# Editing a minibinder against a cyanobacterial ketosteroid isomerase

Target, ketosteroid isomerase from Cyanobacteriota: MPEASVQTLRVAEVAFQAFTQGLASGEWSPFLDQLSDDFTFWFPAGSFKGLNHGKEKAKAFFELASSLFPEGLTLTILQVVSNSTTVVFEVRSSGLMAGHPYENQAAIAFDVRDNKICAYREYLGVVFQLGQ

Starting minibinder, 79 residues: GLRINDKYYLFSRKLSSGEFQAAISNDPEDDEAAYAGADSKVVSTPADLARWILDSLPDRDVEVDPNLIFLEVLDVAGQ

Predicted structure:
Amino acid sequence: MPEASVQTLRVAEVAFQAFTQGLASGEWSPFLDQLSDDFTFWFPAGSFKGLNHGKEKAKAFFELASSLFPEGLTLTILQVVSNSTTVVFEVRSSGLMAGHPYENQAAIAFDVRDNKICAYREYLGVVFQLGQ
Amino acid sequence: GLRINDKYYLFSRKLSSGEFQAAISNDPEDDEAAYAGADSKVVSTPADLARWILDSLPDRDVEVDPNLIFLEVLDVAGQ
């Protein structure tokens, strides 16, 4: 049964700490430095829906997301699940969106290759309104 | 528009100026009238867009998941 190598987990955990600092402070360079040149990110909705290519688009996405939380988002890891190439962080986020209480749960997957994060996928917990 | 309760819909867009606009209306099909109406605001940043929307919700008995507001703002601002 494949499990994440010690190296895969180490690379992902370093990148995830930089990611949490990006959400807490709006400083994304430490996280972007952990990404491969061919990095992609996947997001489920809106103008970033689907597969998005490159660090420039990633920078725009992450800076925009953190800008909605000017006092920062706090992430709490609920569970970490991994195999030899992928680490999934189940997280709860909380903070203030424009001064209003905000809370979410998400699963964030990192694919690791050559000591870099080559892919990011975010699966959001969202309550759907049926009949839309 | 995003339905926010039995009566009201939220409309939001990015303007050619780079500014953002949101409006709340009881007409799901006439967004231009909503934007021209009294419950409309032009703001400069995505954070200000989110603030106006969220500040406007309590006065309207809104029943929307805050994550849908986050996704709406991210969508509009990412255009």

The site is a largely hydrophobic surface formed by target Phe43, helix residues Leu64, Ala65 and Leu68, and strand residues Met97 and Tyr102. Target Ser47, His100 and Asn104 offer hydrogen bonds. The binder lays its third helix across this surface, with its second helix alongside.

All structures and effects on binding here are computed judgements of a modelled interface, not measurements. Each mutant is made from, and compared with, the template, meaning the best design so far.

## p.Asp55Thr and p.Gly78Ser

Together, p.Asp55Thr and p.Gly78Ser are predicted to impair binding. Ser78, in the third helix, gains a hydrogen bond to target Ser47 and rests against target Phe48. In the second helix, however, Thr55 loses the aspartate's hydrogen bond to target His100, which may outweigh that gain.

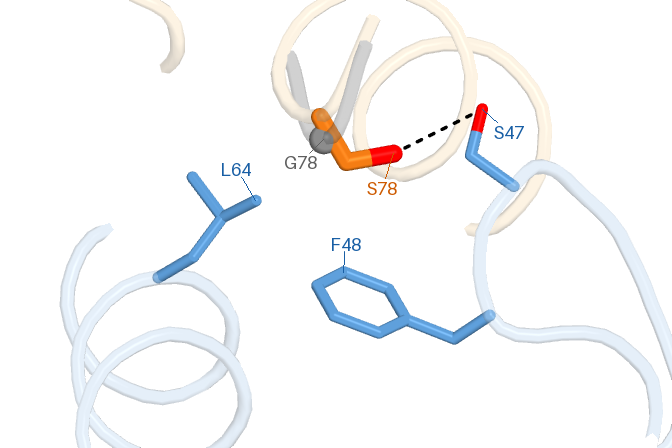
Binder p.Gly78Ser beside target Ser47, Phe48 and Leu64, with the old side chain gray, the new one orange and target residues blue. The close-ups each come from a single predicted structure, whose polar contacts are dashed; the discussion ignores those that don't recur across predictions.

## p.Asn67Val and p.Phe70Trp

Pairing p.Asn67Val with p.Phe70Trp leaves predicted binding about the same, so the template stays. Val67 still meets target Tyr102 and Asn104 but gives up the hydrogen bonds to them. The larger Trp70 additionally reaches target Phe43 and Leu124 and hydrogen-bonds to the backbone of target Ala65. These third-helix changes may offset each other.

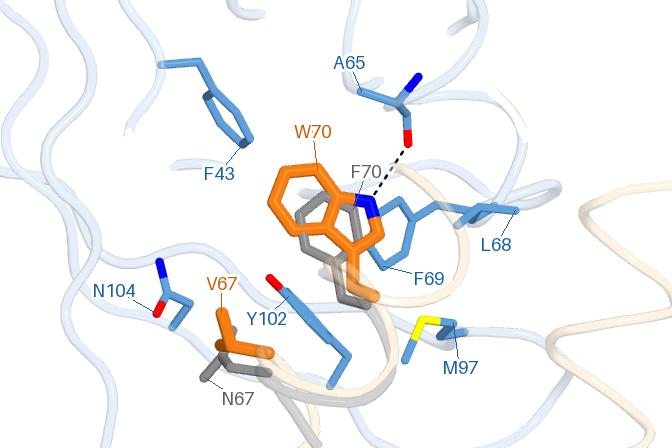
Binder p.Phe70Trp and p.Asn67Val with target Phe43, Ala65, Met97, Tyr102 and Asn104.

## p.Asp75Pro and p.Ala77Thr

The combination of p.Asp75Pro and p.Ala77Thr is predicted to impair binding severely. In the template, Asp75 hydrogen-bonds with target Ser47 and Ala77 touches target Leu64. The mutant cannot be placed reliably, so its contacts are unknown. Proline lacks a backbone NH and plausibly distorts the third helix, although threonine could contribute.

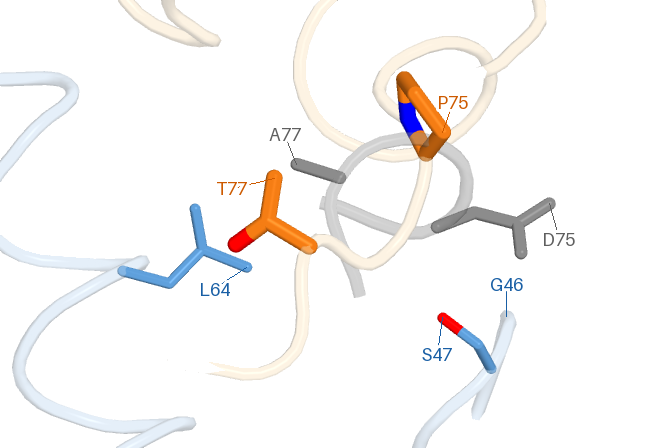
Binder p.Asp75Pro and p.Ala77Thr, overlaid on the template's pose, with target Gly46, Ser47 and Leu64.

## p.Arg51Lys and p.Glu63Gln

Predicted binding is essentially unchanged by p.Arg51Lys and p.Glu63Gln, and neither is kept. Lys51 lies against target Ala98 as the arginine did, while loop residue 63 only grazes target Gln129 in either form. Both edits are conservative and preserve the contacts.

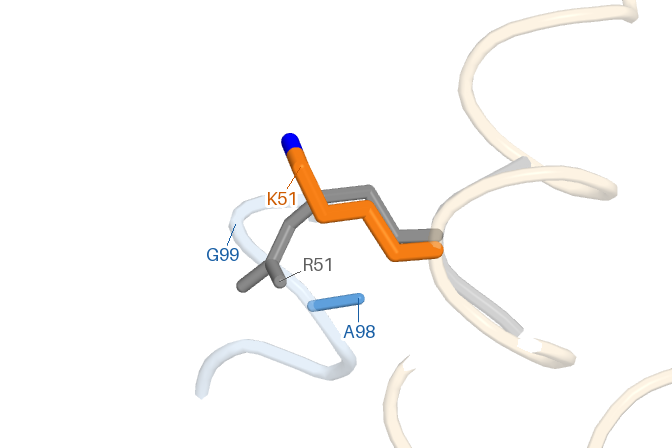
Binder p.Arg51Lys near target Ala98 and Gly99.

## p.Gln79Tyr

At the binder's C terminus, p.Gln79Tyr is predicted to impair binding. Glutamine and tyrosine both make only glancing contact with target Ser47, so the contacts do not explain the loss.

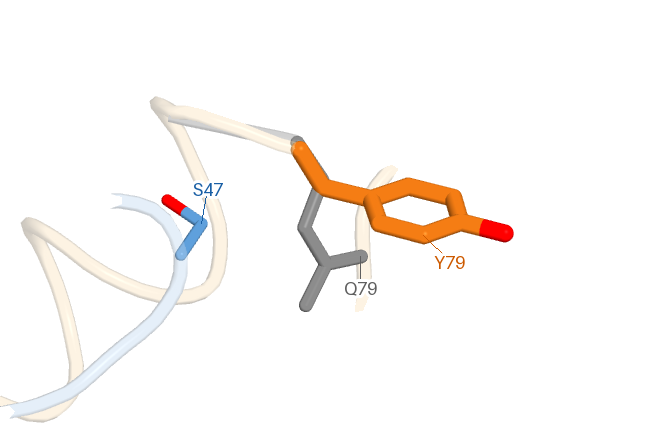
Binder p.Gln79Tyr near target Ser47.

## p.Arg51Gln and p.Leu71Ser

Introducing p.Arg51Gln and p.Leu71Ser is predicted to impair binding greatly. Gln51 stays against target Ala98 and adds a hydrogen bond to its backbone. Ser71 gives up the leucine's contacts with target Phe43 and Leu124, and binder Leu74 separates from target Ala65. A small polar group in a hydrophobic position is the likelier cause.

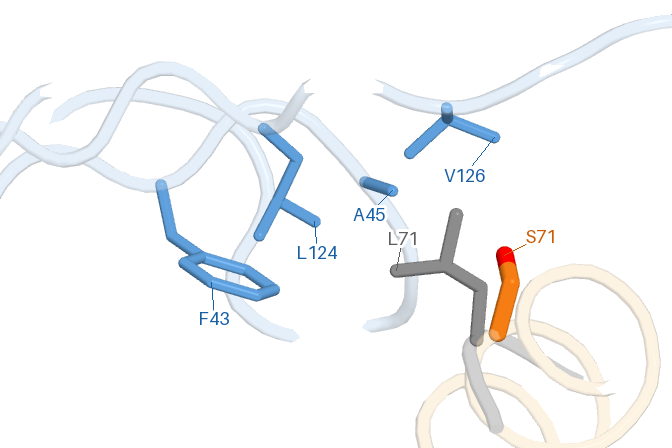
Binder p.Leu71Ser with target Phe43, Ala45, Leu124 and Val126.

## p.Asp65Lys and p.Leu74Asp

The edits p.Asp65Lys and p.Leu74Asp are predicted to impair binding sharply, leaving no dependable bound arrangement. In the template, loop residue Asp65 hydrogen-bonds to the backbone of target Val127, and Leu74 nestles among target Phe43, Leu64 and Ala65. Burying a carboxylate in that nonpolar patch should be costly, though the charge reversal at 65 may also matter.

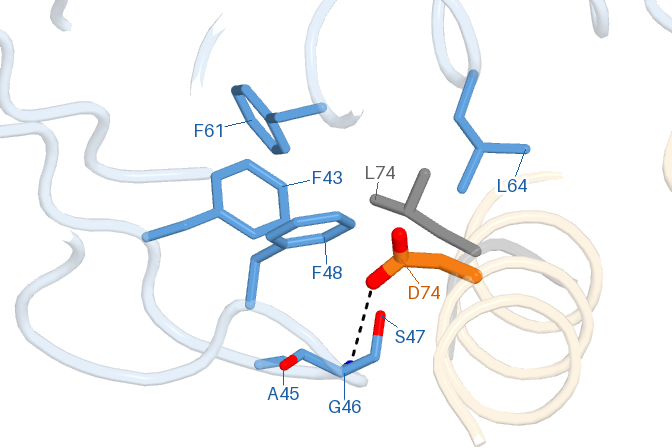
Binder p.Leu74Asp with target Phe43, Phe48, Phe61 and Leu64.

## p.Asp59Ala and p.Asn67Arg

Together, p.Asp59Ala and p.Asn67Arg are predicted to improve binding, and both enter the template. Arg67 loses the hydrogen bond to target Tyr102 but still lies against it, keeps the bond to target Asn104 and extends to target Val127. Binder Leu71 loses touch with target Leu124. Residue 59 has no persistent target contact, so arginine's reach is the more visible explanation, but its effect is not isolated.

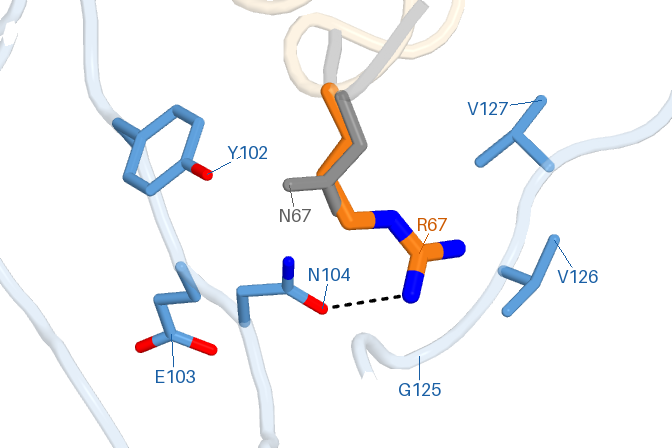
Binder p.Asn67Arg with target Tyr102 to Asn104 and Gly125 to Val127.

## p.Ala47Val

On its own, p.Ala47Val is predicted to improve binding, and it is carried forward. In the second helix, Ala47 only brushes target Ser67, Leu68 and Ala98. Valine fits against target Leu68, Pro70 and Ala98, suggesting that its extra methyl groups fill a small hydrophobic gap.

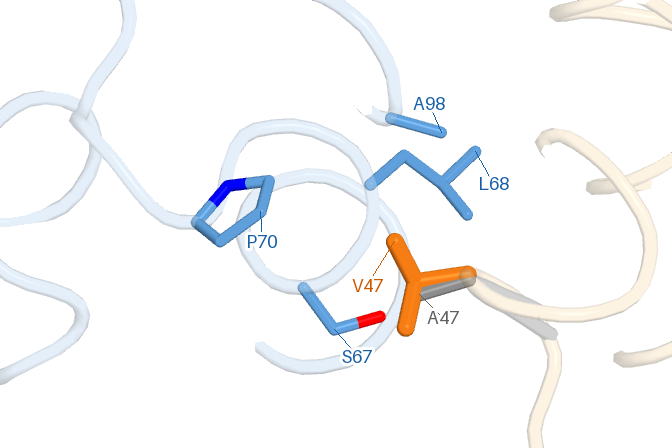
Binder p.Ala47Val with target Ser67, Leu68, Pro70 and Ala98.

## p.Lys7Glu and p.Arg60Lys

With p.Lys7Glu and p.Arg60Lys, predicted binding hardly moves and the template is retained. Neither position consistently touches the target before or after, which probably explains why even a charge reversal is tolerated.

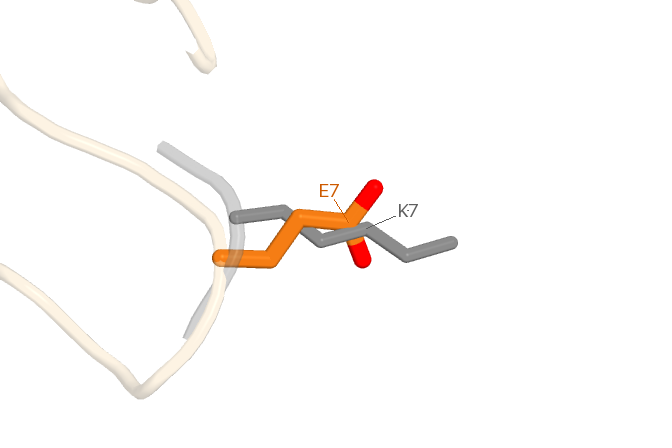
Binder p.Lys7Glu, with no target residue near enough to draw.

## p.Val47Asn and p.Leu54Phe

Combining p.Val47Asn with p.Leu54Phe is predicted to impair binding. Asn47 trades valine's nonpolar contacts for a hydrogen bond to the backbone of target Ser67. Phe54 meets target Met97 and His100 as leucine did, but the hydrogen bonds from binder Asp55 to target His100 and binder Arg67 to the target Gly125 backbone disappear. Polarity at 47 and bulk at 54 could both contribute.

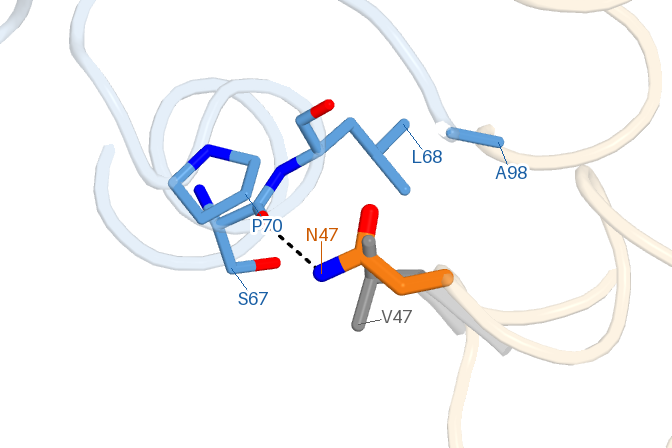
Binder p.Val47Asn with target Ser67, Leu68, Pro70 and Ala98.

## p.Asn26Thr and p.Pro58Ala

The edits p.Asn26Thr and p.Pro58Ala are predicted to improve binding, making this mutant the template. Loop residue 26 has no lasting target contact, and Ala58 only skims target His100. Elsewhere, binder Pro66 now meets target Tyr102 and binder Asp75 gains a hydrogen bond to target Ser47, while binder Leu54 leaves target Met97. Removing proline from the second helix may let the binder settle differently, but direct contacts explain little.

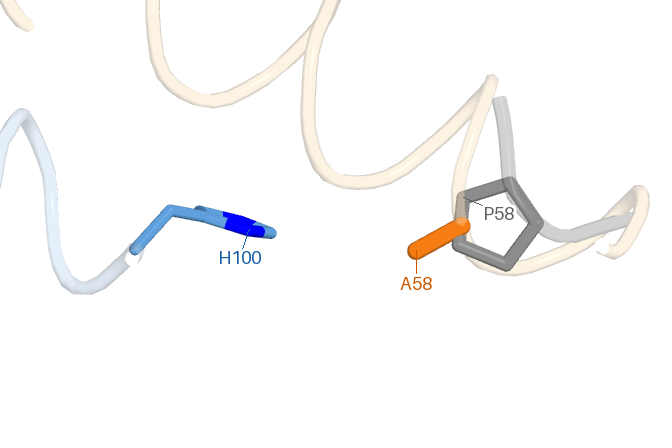
Binder p.Pro58Ala near target His100.

## p.Leu68Phe and p.Leu74Lys

In the third helix, p.Leu68Phe and p.Leu74Lys are predicted to impair binding heavily. Binder residue 68 touches target Phe128 either way. Lys74 lies among target Phe43, Phe61 and Leu64, and binder Asp75 loses a hydrogen bond to target Ser47. Despite some new contacts elsewhere, a charge in this hydrophobic patch is probably costly, consistent with the Asp74 mutant.

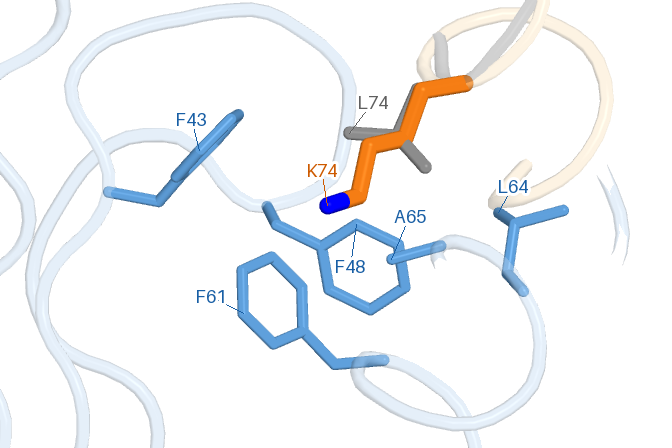
Binder p.Leu74Lys with target Phe43, Phe48, Phe61, Leu64 and Ala65.

## p.Asp55Ser and p.Ile69Trp

Pairing p.Asp55Ser with p.Ile69Trp is predicted to impair binding. Ser55 loses the hydrogen bond to target His100, and Trp69, for all its size, scarcely reaches isoleucine's partner, target Met97. Binder Arg67 also loses its hydrogen bonds to target Asn104 and Gly125. The echo of Thr55 suggests that aspartate matters here, though neither replacement is tested alone.

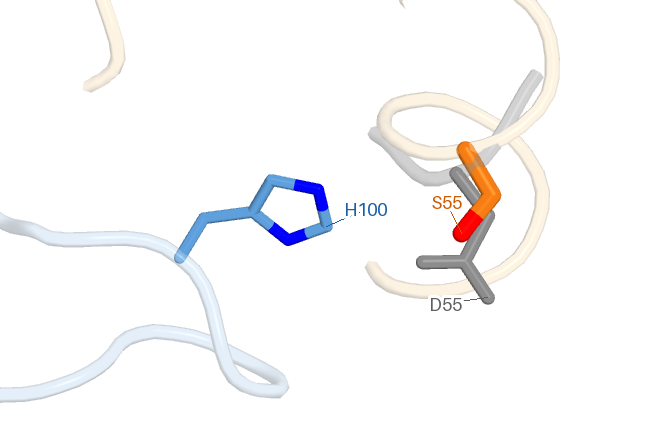
Binder p.Asp55Ser near target His100.

## p.Arg67Gly and p.Ala77Arg

Together, p.Arg67Gly and p.Ala77Arg are predicted to impair binding severely. Gly67 surrenders most of arginine's packing and its hydrogen bonds to target Asn104 and Gly125, and may loosen the helix. Arg77 still touches target Leu64, but binder Leu74 loses target Ala65 and binder Asp75 loses a bond to target Ser47. New contacts with target Val126 and Ala45 apparently cannot compensate.

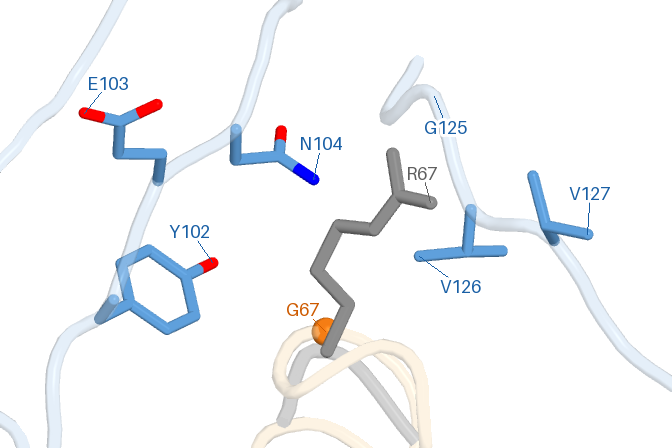
Binder p.Arg67Gly with target Tyr102 to Asn104 and Gly125 to Val127.

## p.Pro46Phe and p.Gln79Thr

Introducing p.Pro46Phe and p.Gln79Thr is predicted to impair binding greatly. Phe46 keeps proline's contact with target Leu64 and adds target Leu68, while Thr79 drops a marginal contact with target Ser47. Binder Arg67 loses its bond to target Gly125, and binder Leu74 parts from target Ala65. The bulky ring may wedge the interface out of position.

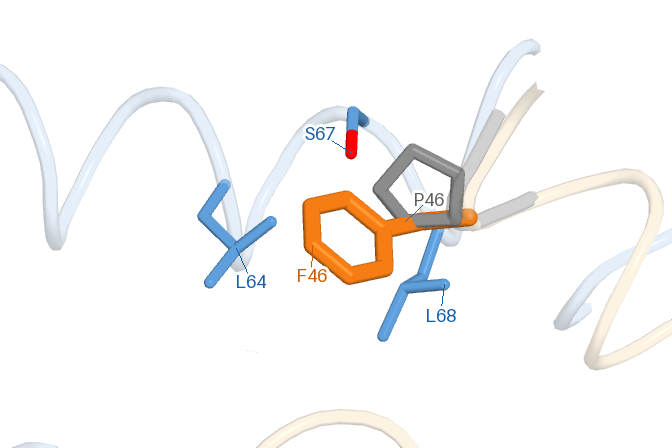
Binder p.Pro46Phe with target Leu64, Ser67 and Leu68.

## p.Phe70Val and p.Gly78Trp

The combination of p.Phe70Val and p.Gly78Trp is predicted to impair binding. Val70 retains target Met97 and Tyr102 but no longer reaches target Ala65, Leu68 or Phe69. Trp78 spreads over target Ser47, Phe48, Lys57, Ala60 and Phe61, while binder Leu74 shifts from target Phe43 to Phe48. Added surface at the helix end seems not to replace the central ring.

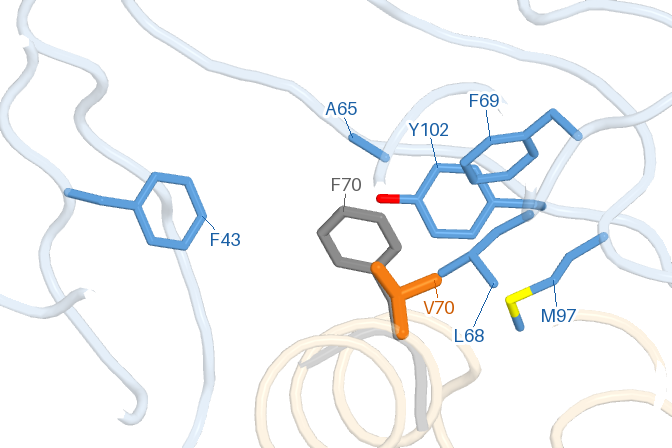
Binder p.Phe70Val with target Phe43, Ala65, Leu68, Phe69, Met97 and Tyr102.

## The resulting design

The best design carries p.Asn26Thr, p.Ala47Val, p.Pro58Ala, p.Asp59Ala and p.Asn67Arg. It is predicted to bind far better than the start, with a confidently modelled interface.

Final sequence: GLRINDKYYLFSRKLSSGEFQAAISTDPEDDEAAYAGADSKVVSTPVDLARWILDSLAARDVEVDPRLIFLEVLDVAGQ

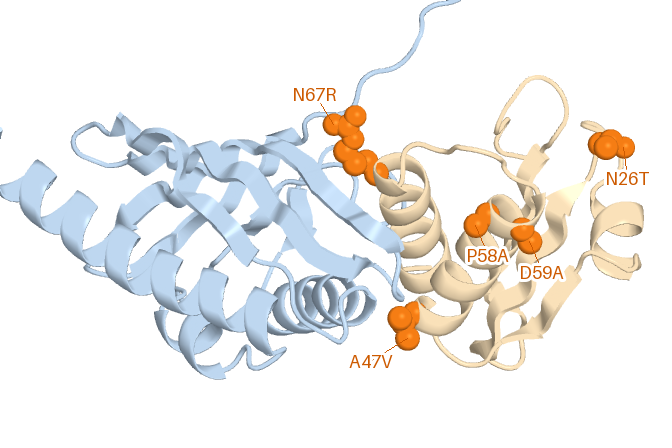
The final complex, with the target pale blue, the binder pale orange and side chains that differ from the start as orange spheres.

## What this target wants

The predictions favor a hydrophobic face on the binder's third helix: an aromatic ring at 70 bridging the target's helix and strands, and leucines at 71 and 74 against target Phe43. Around it they favor hydrogen bonds from binder Asp55 to target His100, binder Asp75 to target Ser47, and the long binder Arg67 to target Asn104 and the Gly125 backbone. A compact hydrophobe at binder 47 suits target Leu68, Pro70 and Ala98. Valine there is the only gain traced to a single edit, so the other preferences are less certain.

The same predictions argue against charge at binder 74, small residues at 67, 70 or 71, proline at 58 or 75, and aromatic bulk at 46 or 79. They favor filling small gaps while keeping the central packing and its surrounding hydrogen bonds intact.